Scientist: How does a nanobody grip a helical surface that mixes charged side chains with nonpolar patches? The target is HPr, a phosphocarrier protein from Bacillales.

Target: MKEQSVIVQLESGLHARPASEFVSAAQRFSSKISLQVGDKTVDGKSILGILSLAVAKGTQVVVQADGQDEEEAVRALTSILASAQ

Starting nanobody, numbered sequentially: QVQLQQSGGGLVQAGGSLRLSCAASGRTAGFLIAGWFRQAPGKEREFVGGINLIVGSTTYADSVRGRFTISRDDAKATVYLQMNSLKPEDTAVYYCATGYIYDISPEPEKYDIWGQGTQVTVSS

Predicted structure:
């Protein structure tokens, strides 16, 4: 398992379109993907799970991946969250 | 392990066209971007253009804008570079690259996996 903490730089956080793009990227990996904010942990491949976290710019998120492509997944998904969009 | 297999290329007269292909093989990877680079003898590798594989947006270097087009076939895990109106200065070894970053980058070090290269030669 691999995990990495990141501060969200997306101007609108993880809502609507950014959430959809994140889920699309996460689904391309074979690893199990999880996002953790505080005590809440959700499936990173679930749009409803992602939206339930109500992630805003500046939120600290832990991206977790477990599988054969776990290192690539963590790097890719944290790259999306750290994007200055 | 993912590998990139390039095909296409060759010798063409100025004004001609070529299409390069870059096919991913091996375990399905979650690449977020693909890029095309080229290197002429005695020069540094330069960015040609790239595509974001999630949303399909493209970016091109000024020297090729309007002449080159990047496209993809997701079912074949393949990215293409269509080169039109070729000029002798387009002569180079062309490389495709893929990566796990979200934003298309002109910097080669941002890409994770590289194709073997294909020669394109444009005669006057």
């Amino acid at each position: 398992m691999k995990e990495q903490s990141v501060i969200v730089q997306l101007e609108s956080g993880l809502h609507a379109r950014p959430a959809s793009e994140f889920v699309s990227a996460a689904q391309r990996f074979s690893s199990k993907i999880s996002l953790q904010v505080g005590d809440k942990t959700v499936d990173g491949k679930s749009i409803l799970g992602i939206l339930s976290l109500a992630v805003a710019k500046g939120t600290q998120v832990v991206v977790q991946a477990d599988g054969q492509d776990e290192e690539e997944a963590v790097r890719a998904l944290t790259s999306i969250l750290a994007s200055a969009q | 392990q993912v590998q990139l297999q390039q095909s296409g290329g060759g010798l063409v007269q100025a004004g001609g066209s070529l299409r390069l292909s870059c096919a991913a093989s091996g375990r399905t990877a979650g690449f977020l971007i693909a890029g095309w680079f080229r290197q002429a003898p005695g020069k540094e590798r330069e960015f040609v253009g790239g595509i974001n594989l999630i949303v399909g947006s493209t970016t091109y270097a000024d020297s090729v804008r309007g002449r080159f087009t990047i496209s993809r076939d997701d079912a074949k895990a393949t990215v293409y570079l269509q080169m039109n109106s070729l000029k002798p200065e387009d002569t180079a070894v062309y490389y495709c690259a893929t990566g796990y970053i979200y934003d298309i980058s002109p910097e080669p070090e941002k890409y994770d996996i590289w194709g073997q290269g294909t020669q394109v030669t444009v005669s006057s």

Colleague: It has to cover those patches without stranding charges away from water. All structures and outcomes here come from computation, not experiment.

Scientist: Take p.Val55Ser in CDR2, where valine rests against the target's Glu21.

Colleague: The calculation favors it, so it carries forward. Serine only grazes the target's Arg17 and Glu21; a small polar group probably suits those charged neighbors.

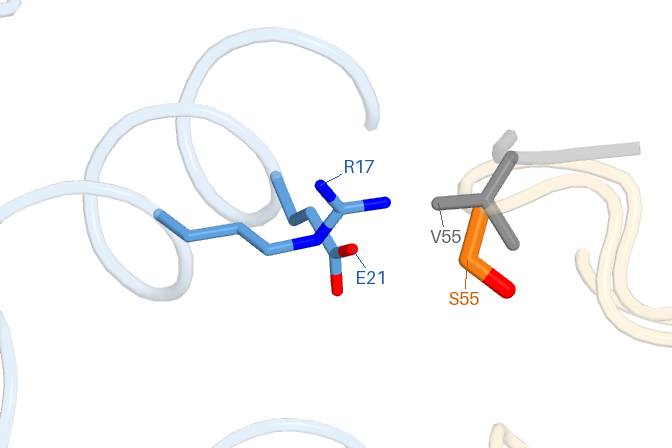
p.Val55Ser beside Arg17 and Glu21, with the old side chain gray, the new one orange and target residues blue. Here and below, any dashes link polar atoms that lie close in one sampled model; the text follows the consensus of the predictions, so the two can differ.

Scientist: What about p.Leu53Trp with p.Ser55Ile? Leu53 makes a backbone hydrogen bond to the target's Arg28, and Ser55 has those glancing contacts.

Colleague: The pair is disfavored. Tryptophan lies against Arg28 and isoleucine against Glu21, while the binder's Ile54 loses Arg28. Added bulk may displace the loop, but neither replacement can be blamed separately.

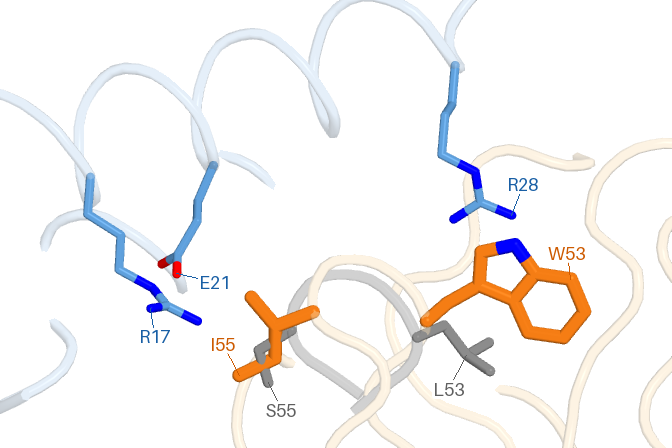
p.Leu53Trp and p.Ser55Ile with target Arg17, Glu21 and Arg28.

Scientist: And p.Ile54Asn? Isoleucine sits on the target's Glu21, Ala25 and Arg28.

Colleague: Strongly disfavored, with no reliable binding arrangement predicted. Asparagine is presumably too polar to cover alanine and the carbon stems of those charged residues.

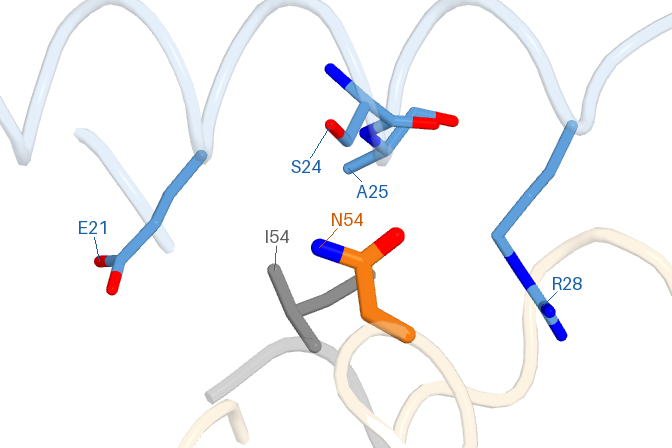
p.Ile54Asn with target Glu21, Ser24, Ala25 and Arg28.

Scientist: In CDR3, Tyr102 hydrogen-bonds to the target's Glu21, bonds through the backbone to Ser79, and contacts Ile80, Ser83 and Gln85. How does p.Tyr102Val fare?

Colleague: The calculation heavily disfavors it and cannot place the binder with confidence. Valine lacks the ring and hydroxyl that apparently span this patch.

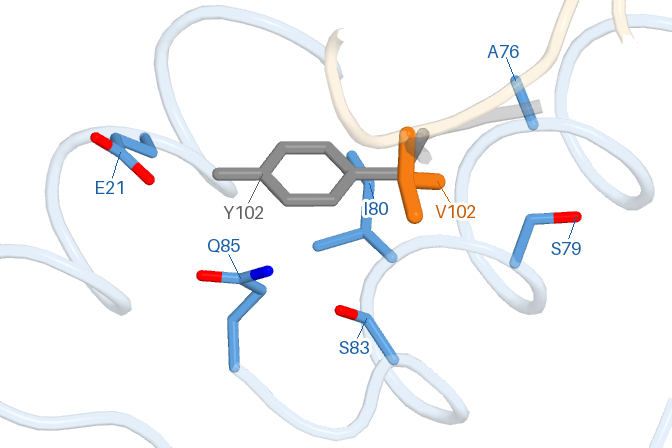
p.Tyr102Val with target Glu21, Ala76, Ser79, Ile80, Ser83 and Gln85.

Scientist: Next door, p.Asp103His replaces a residue hydrogen-bonded to the target's Ser83.

Colleague: That step is disfavored. Histidine leans on Ser83 and Gln85 without the bond, suggesting that the polar pairing matters more than extra contact.

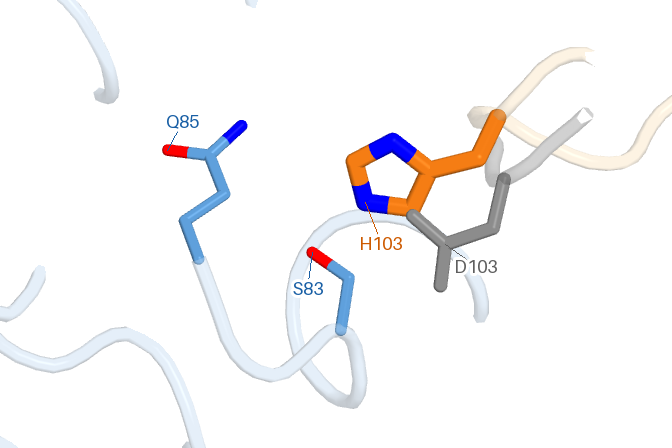
p.Asp103His with target Ser83 and Gln85.

Scientist: Consider p.Gly30Arg in CDR1 with p.Ser55Gly. Gly30 skims the target's Arg28, Phe29 and Ala76; Ser55 skims Arg17 and Glu21.

Colleague: Together they are disfavored. Arginine contacts Arg28 and Phe29 and forms a salt bridge with the target's Asp69, but the binder's Tyr100 loses Phe29. Gly55 just brushes Glu21. This step cannot separate their effects.

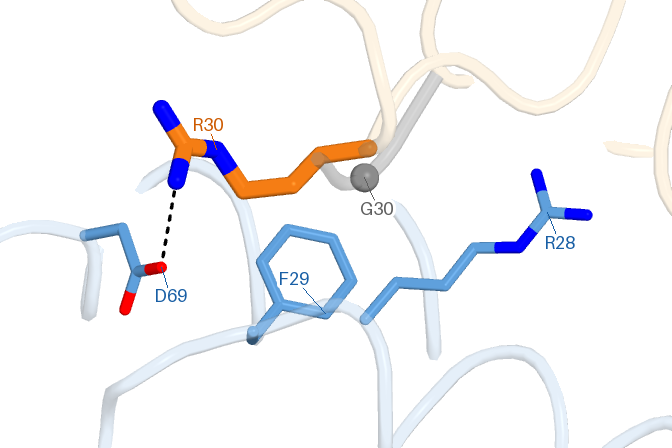
p.Gly30Arg with target Arg28, Phe29 and Asp69.

Scientist: Then p.Gly30Arg alone, from the same lightly touching glycine?

Colleague: Also disfavored, although arginine still meets Phe29 and bridges to Asp69. That charge pair may not repay the loss of glycine's backbone freedom.

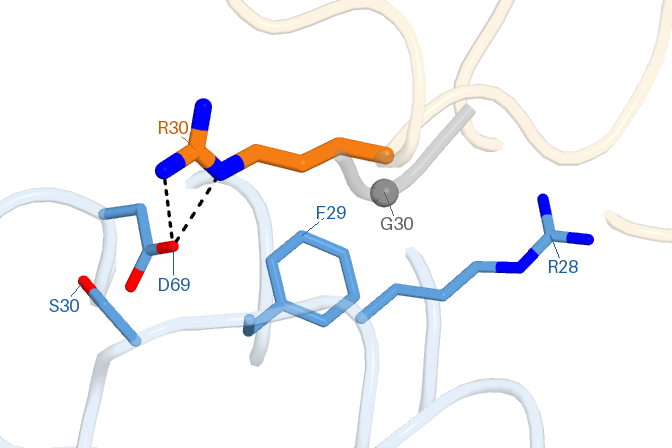
p.Gly30Arg with target Arg28, Phe29, Ser30 and Asp69.

Scientist: In CDR3, Tyr100 lies against the target's Phe29, Glu72, Arg75 and Ala76. What does p.Tyr100Met do?

Colleague: It is favored and joins Ser55 in the best design so far. Methionine keeps Glu72 and Arg75 and adds a backbone hydrogen bond to Ser79. The binder's Ala29 gains contact with Phe29 and a backbone bond to Arg28, so the slimmer side chain may let CDR1 settle.

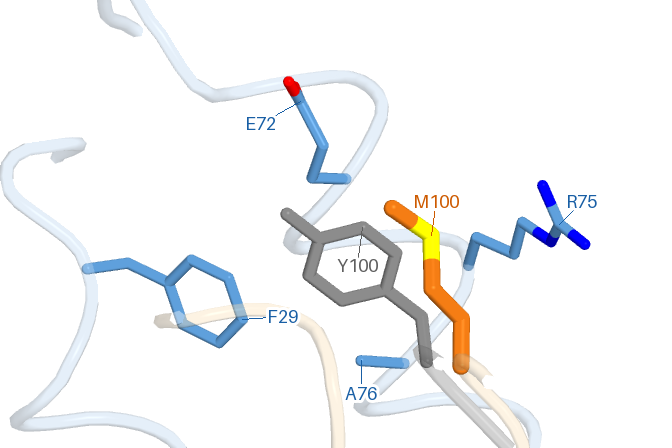
p.Tyr100Met with target Phe29, Glu72, Arg75 and Ala76.

Scientist: That Ala29 now nestles against the target's Arg28 and Phe29. What about p.Ala29Val?

Colleague: The calculation strongly disfavors it. Valine touches both but loses the backbone bond, and the binder's Met100 loses Glu72 and Ser79. Branching near the backbone probably disturbs a close fit.

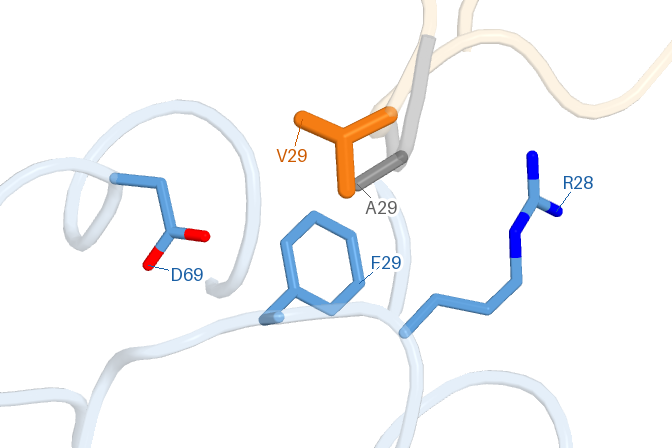
p.Ala29Val with target Arg28, Phe29 and Asp69.

Scientist: And p.Leu53Ile, where leucine now only brushes the target's Arg28?

Colleague: The calculation is essentially indifferent, so leucine stays. Isoleucine makes the same faint contact, as might be expected of a similar side chain at the margin.

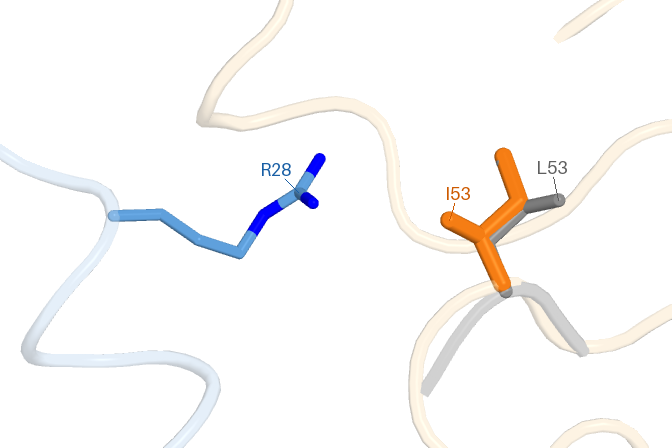
p.Leu53Ile with target Arg28.

Scientist: Ile54 still covers the target's Glu21, Ala25 and Arg28. How about p.Ile54Arg?

Colleague: Heavily disfavored, with no dependable pose. Arginine could in principle pair with Glu21, but brings positive charge near Arg28. Taken with asparagine, this suggests a need for compact nonpolar cover.

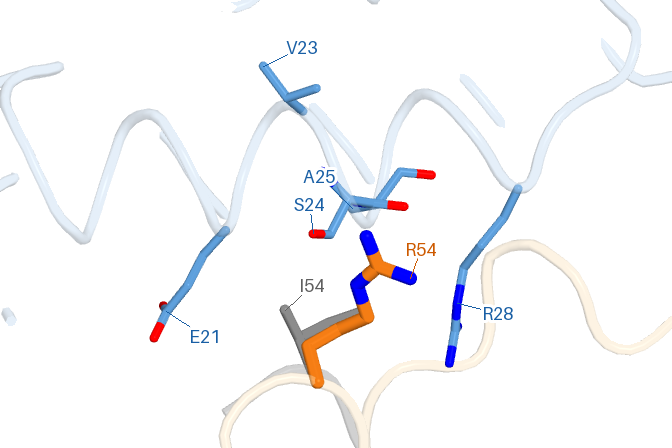
p.Ile54Arg, laid onto the earlier design's pose, with target Glu21, Val23, Ser24, Ala25 and Arg28.

Scientist: Take p.Ala34Met with p.Met100Tyr. Ala34 in CDR1 has no lasting target contact; Met100 touches the target's Glu72 and Arg75 and bonds to Ser79.

Colleague: The combination is favored, and both carry forward. Tyr100 contacts Glu72 and Arg75, and Met34 makes no steady contact. The binder's Leu32 gains Ala25 and Arg28, and its Asp103 bonds to the target's Ala84 backbone, though Tyr102 loses its Ser79 bond and Asp112 its salt bridge to Arg75. Only Met34 distinguishes this from the earlier, less favored design with Ser55 and Tyr100, so it seems to help indirectly, perhaps by supporting the loops.

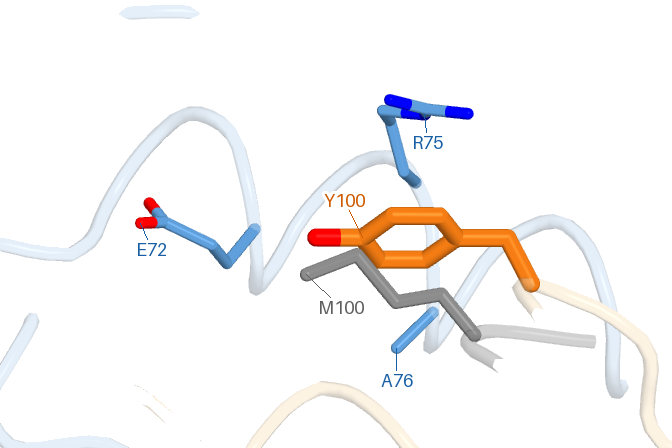
p.Met100Tyr with target Glu72, Arg75 and Ala76.

Scientist: Gly30 now grazes the target's Phe29, Glu72 and Ala76. What happens with p.Gly30Ser?

Colleague: It is strongly disfavored. Serine presses on Phe29, while the binder's Ala29 loses Phe29 and its Leu32 loses Arg28. Even a small side chain appears to shift CDR1.

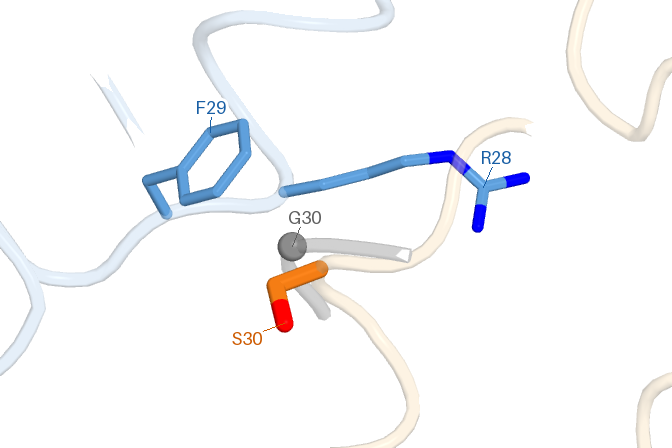
p.Gly30Ser, with the old binder laid onto the new pose, near target Arg28 and Phe29.

Scientist: And p.Ala29Leu? Alanine still touches the target's Arg28 and Phe29, with its backbone bond to Arg28.

Colleague: The calculation disfavors it. Leucine keeps the bond but loses the side-chain packing, and the binder's Asp103 loses its Ala84 bond. Like valine, it is probably too large to sit as alanine does.

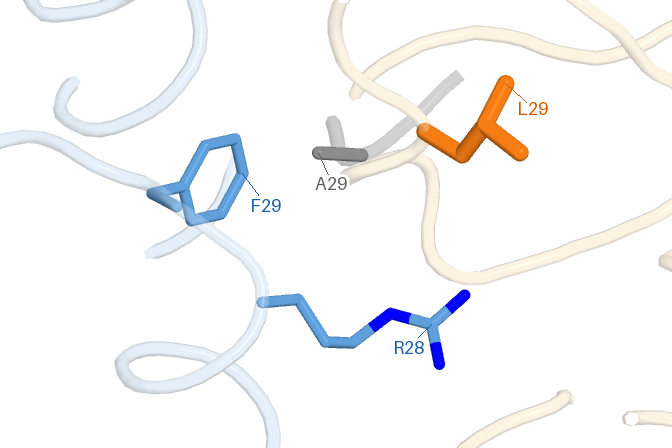
p.Ala29Leu with target Arg28 and Phe29.

Scientist: What of p.Gly30Arg with p.Asp103Leu? Glycine skims the target's Phe29, Glu72 and Ala76; aspartate hydrogen-bonds to Ser83, Gln85 and the Ala84 backbone.

Colleague: Strongly disfavored, and the pose becomes uncertain. Leucine's side chain cannot make those bonds, and arginine was disfavored earlier, so either or both may contribute.

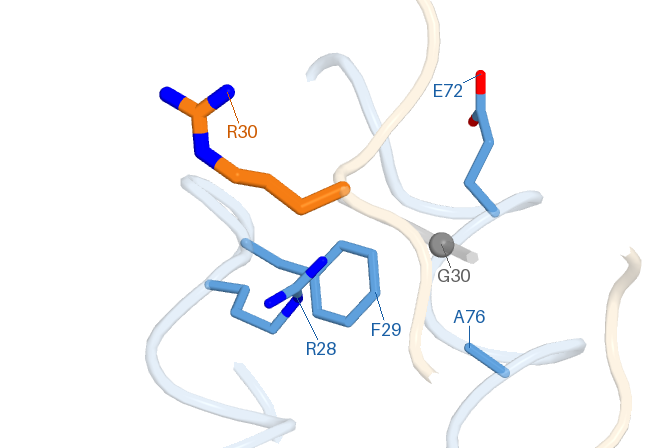
p.Gly30Arg, laid onto the earlier design's pose, with target Arg28, Phe29, Glu72 and Ala76.

Scientist: Consider p.Tyr102Gln. Tyrosine bonds to the target's Glu21 and lies along Ile80, Ser83 and Gln85.

Colleague: The calculation heavily disfavors it, finding no trustworthy arrangement. Glutamine offers polarity and valine offered nonpolar surface, but the site seems to need tyrosine's combination of both, and its reach.

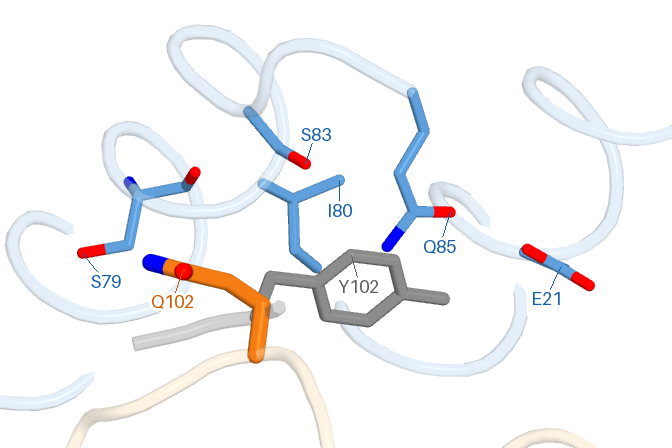
p.Tyr102Gln with target Glu21, Ser79, Ile80, Ser83 and Gln85.

Scientist: And p.Gly30Thr, at that glycine grazing the target's Phe29, Glu72 and Ala76?

Colleague: Strongly disfavored. Threonine meets Phe29, and the binder's Asp112 regains its salt bridge, but its Ala29 no longer packs against Arg28 or Phe29. Since long arginine was also disfavored, the loop likely depends on glycine's flexibility or lack of a side chain.

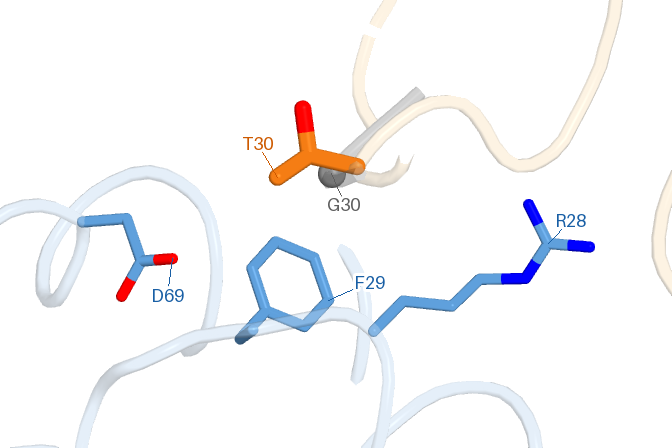
p.Gly30Thr, with the old binder laid onto the new pose, near target Arg28, Phe29 and Asp69.

Scientist: Which design comes out best overall?

Colleague: The one carrying p.Ala34Met and p.Val55Ser, with Tyr100 restored. The calculation strongly favors it over the start and predicts its interface confidently.

Its sequence: QVQLQQSGGGLVQAGGSLRLSCAASGRTAGFLIMGWFRQAPGKEREFVGGINLISGSTTYADSVRGRFTISRDDAKATVYLQMNSLKPEDTAVYYCATGYIYDISPEPEKYDIWGQGTQVTVSS

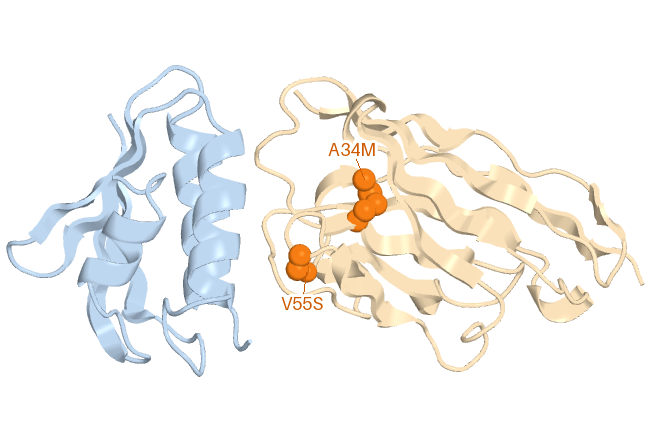
The final complex, with target pale blue, binder pale orange and side chains differing from the start as orange spheres.

Scientist: So what does this target want from a binder?

Colleague: The predictions favor nonpolar Ile54 over the target's Ala25 and its charged neighbors, Tyr102 reaching from Ile80 to Glu21, and Asp103 hydrogen-bonding around Ser83 to Gln85. In CDR1 they favor small Ala29 and Gly30, with backbone bonds to the target's Arg28 and Leu32 covering Ala25, Ala76 and Ile80. Serine suits binder position 55, methionine suits 34, and 100 accepts methionine or tyrosine against Glu72 and Arg75. They argue against enlarging 29 or 30, even for a salt bridge, putting polar or charged groups at 54, and giving up the ring at 102 or the carboxylate at 103.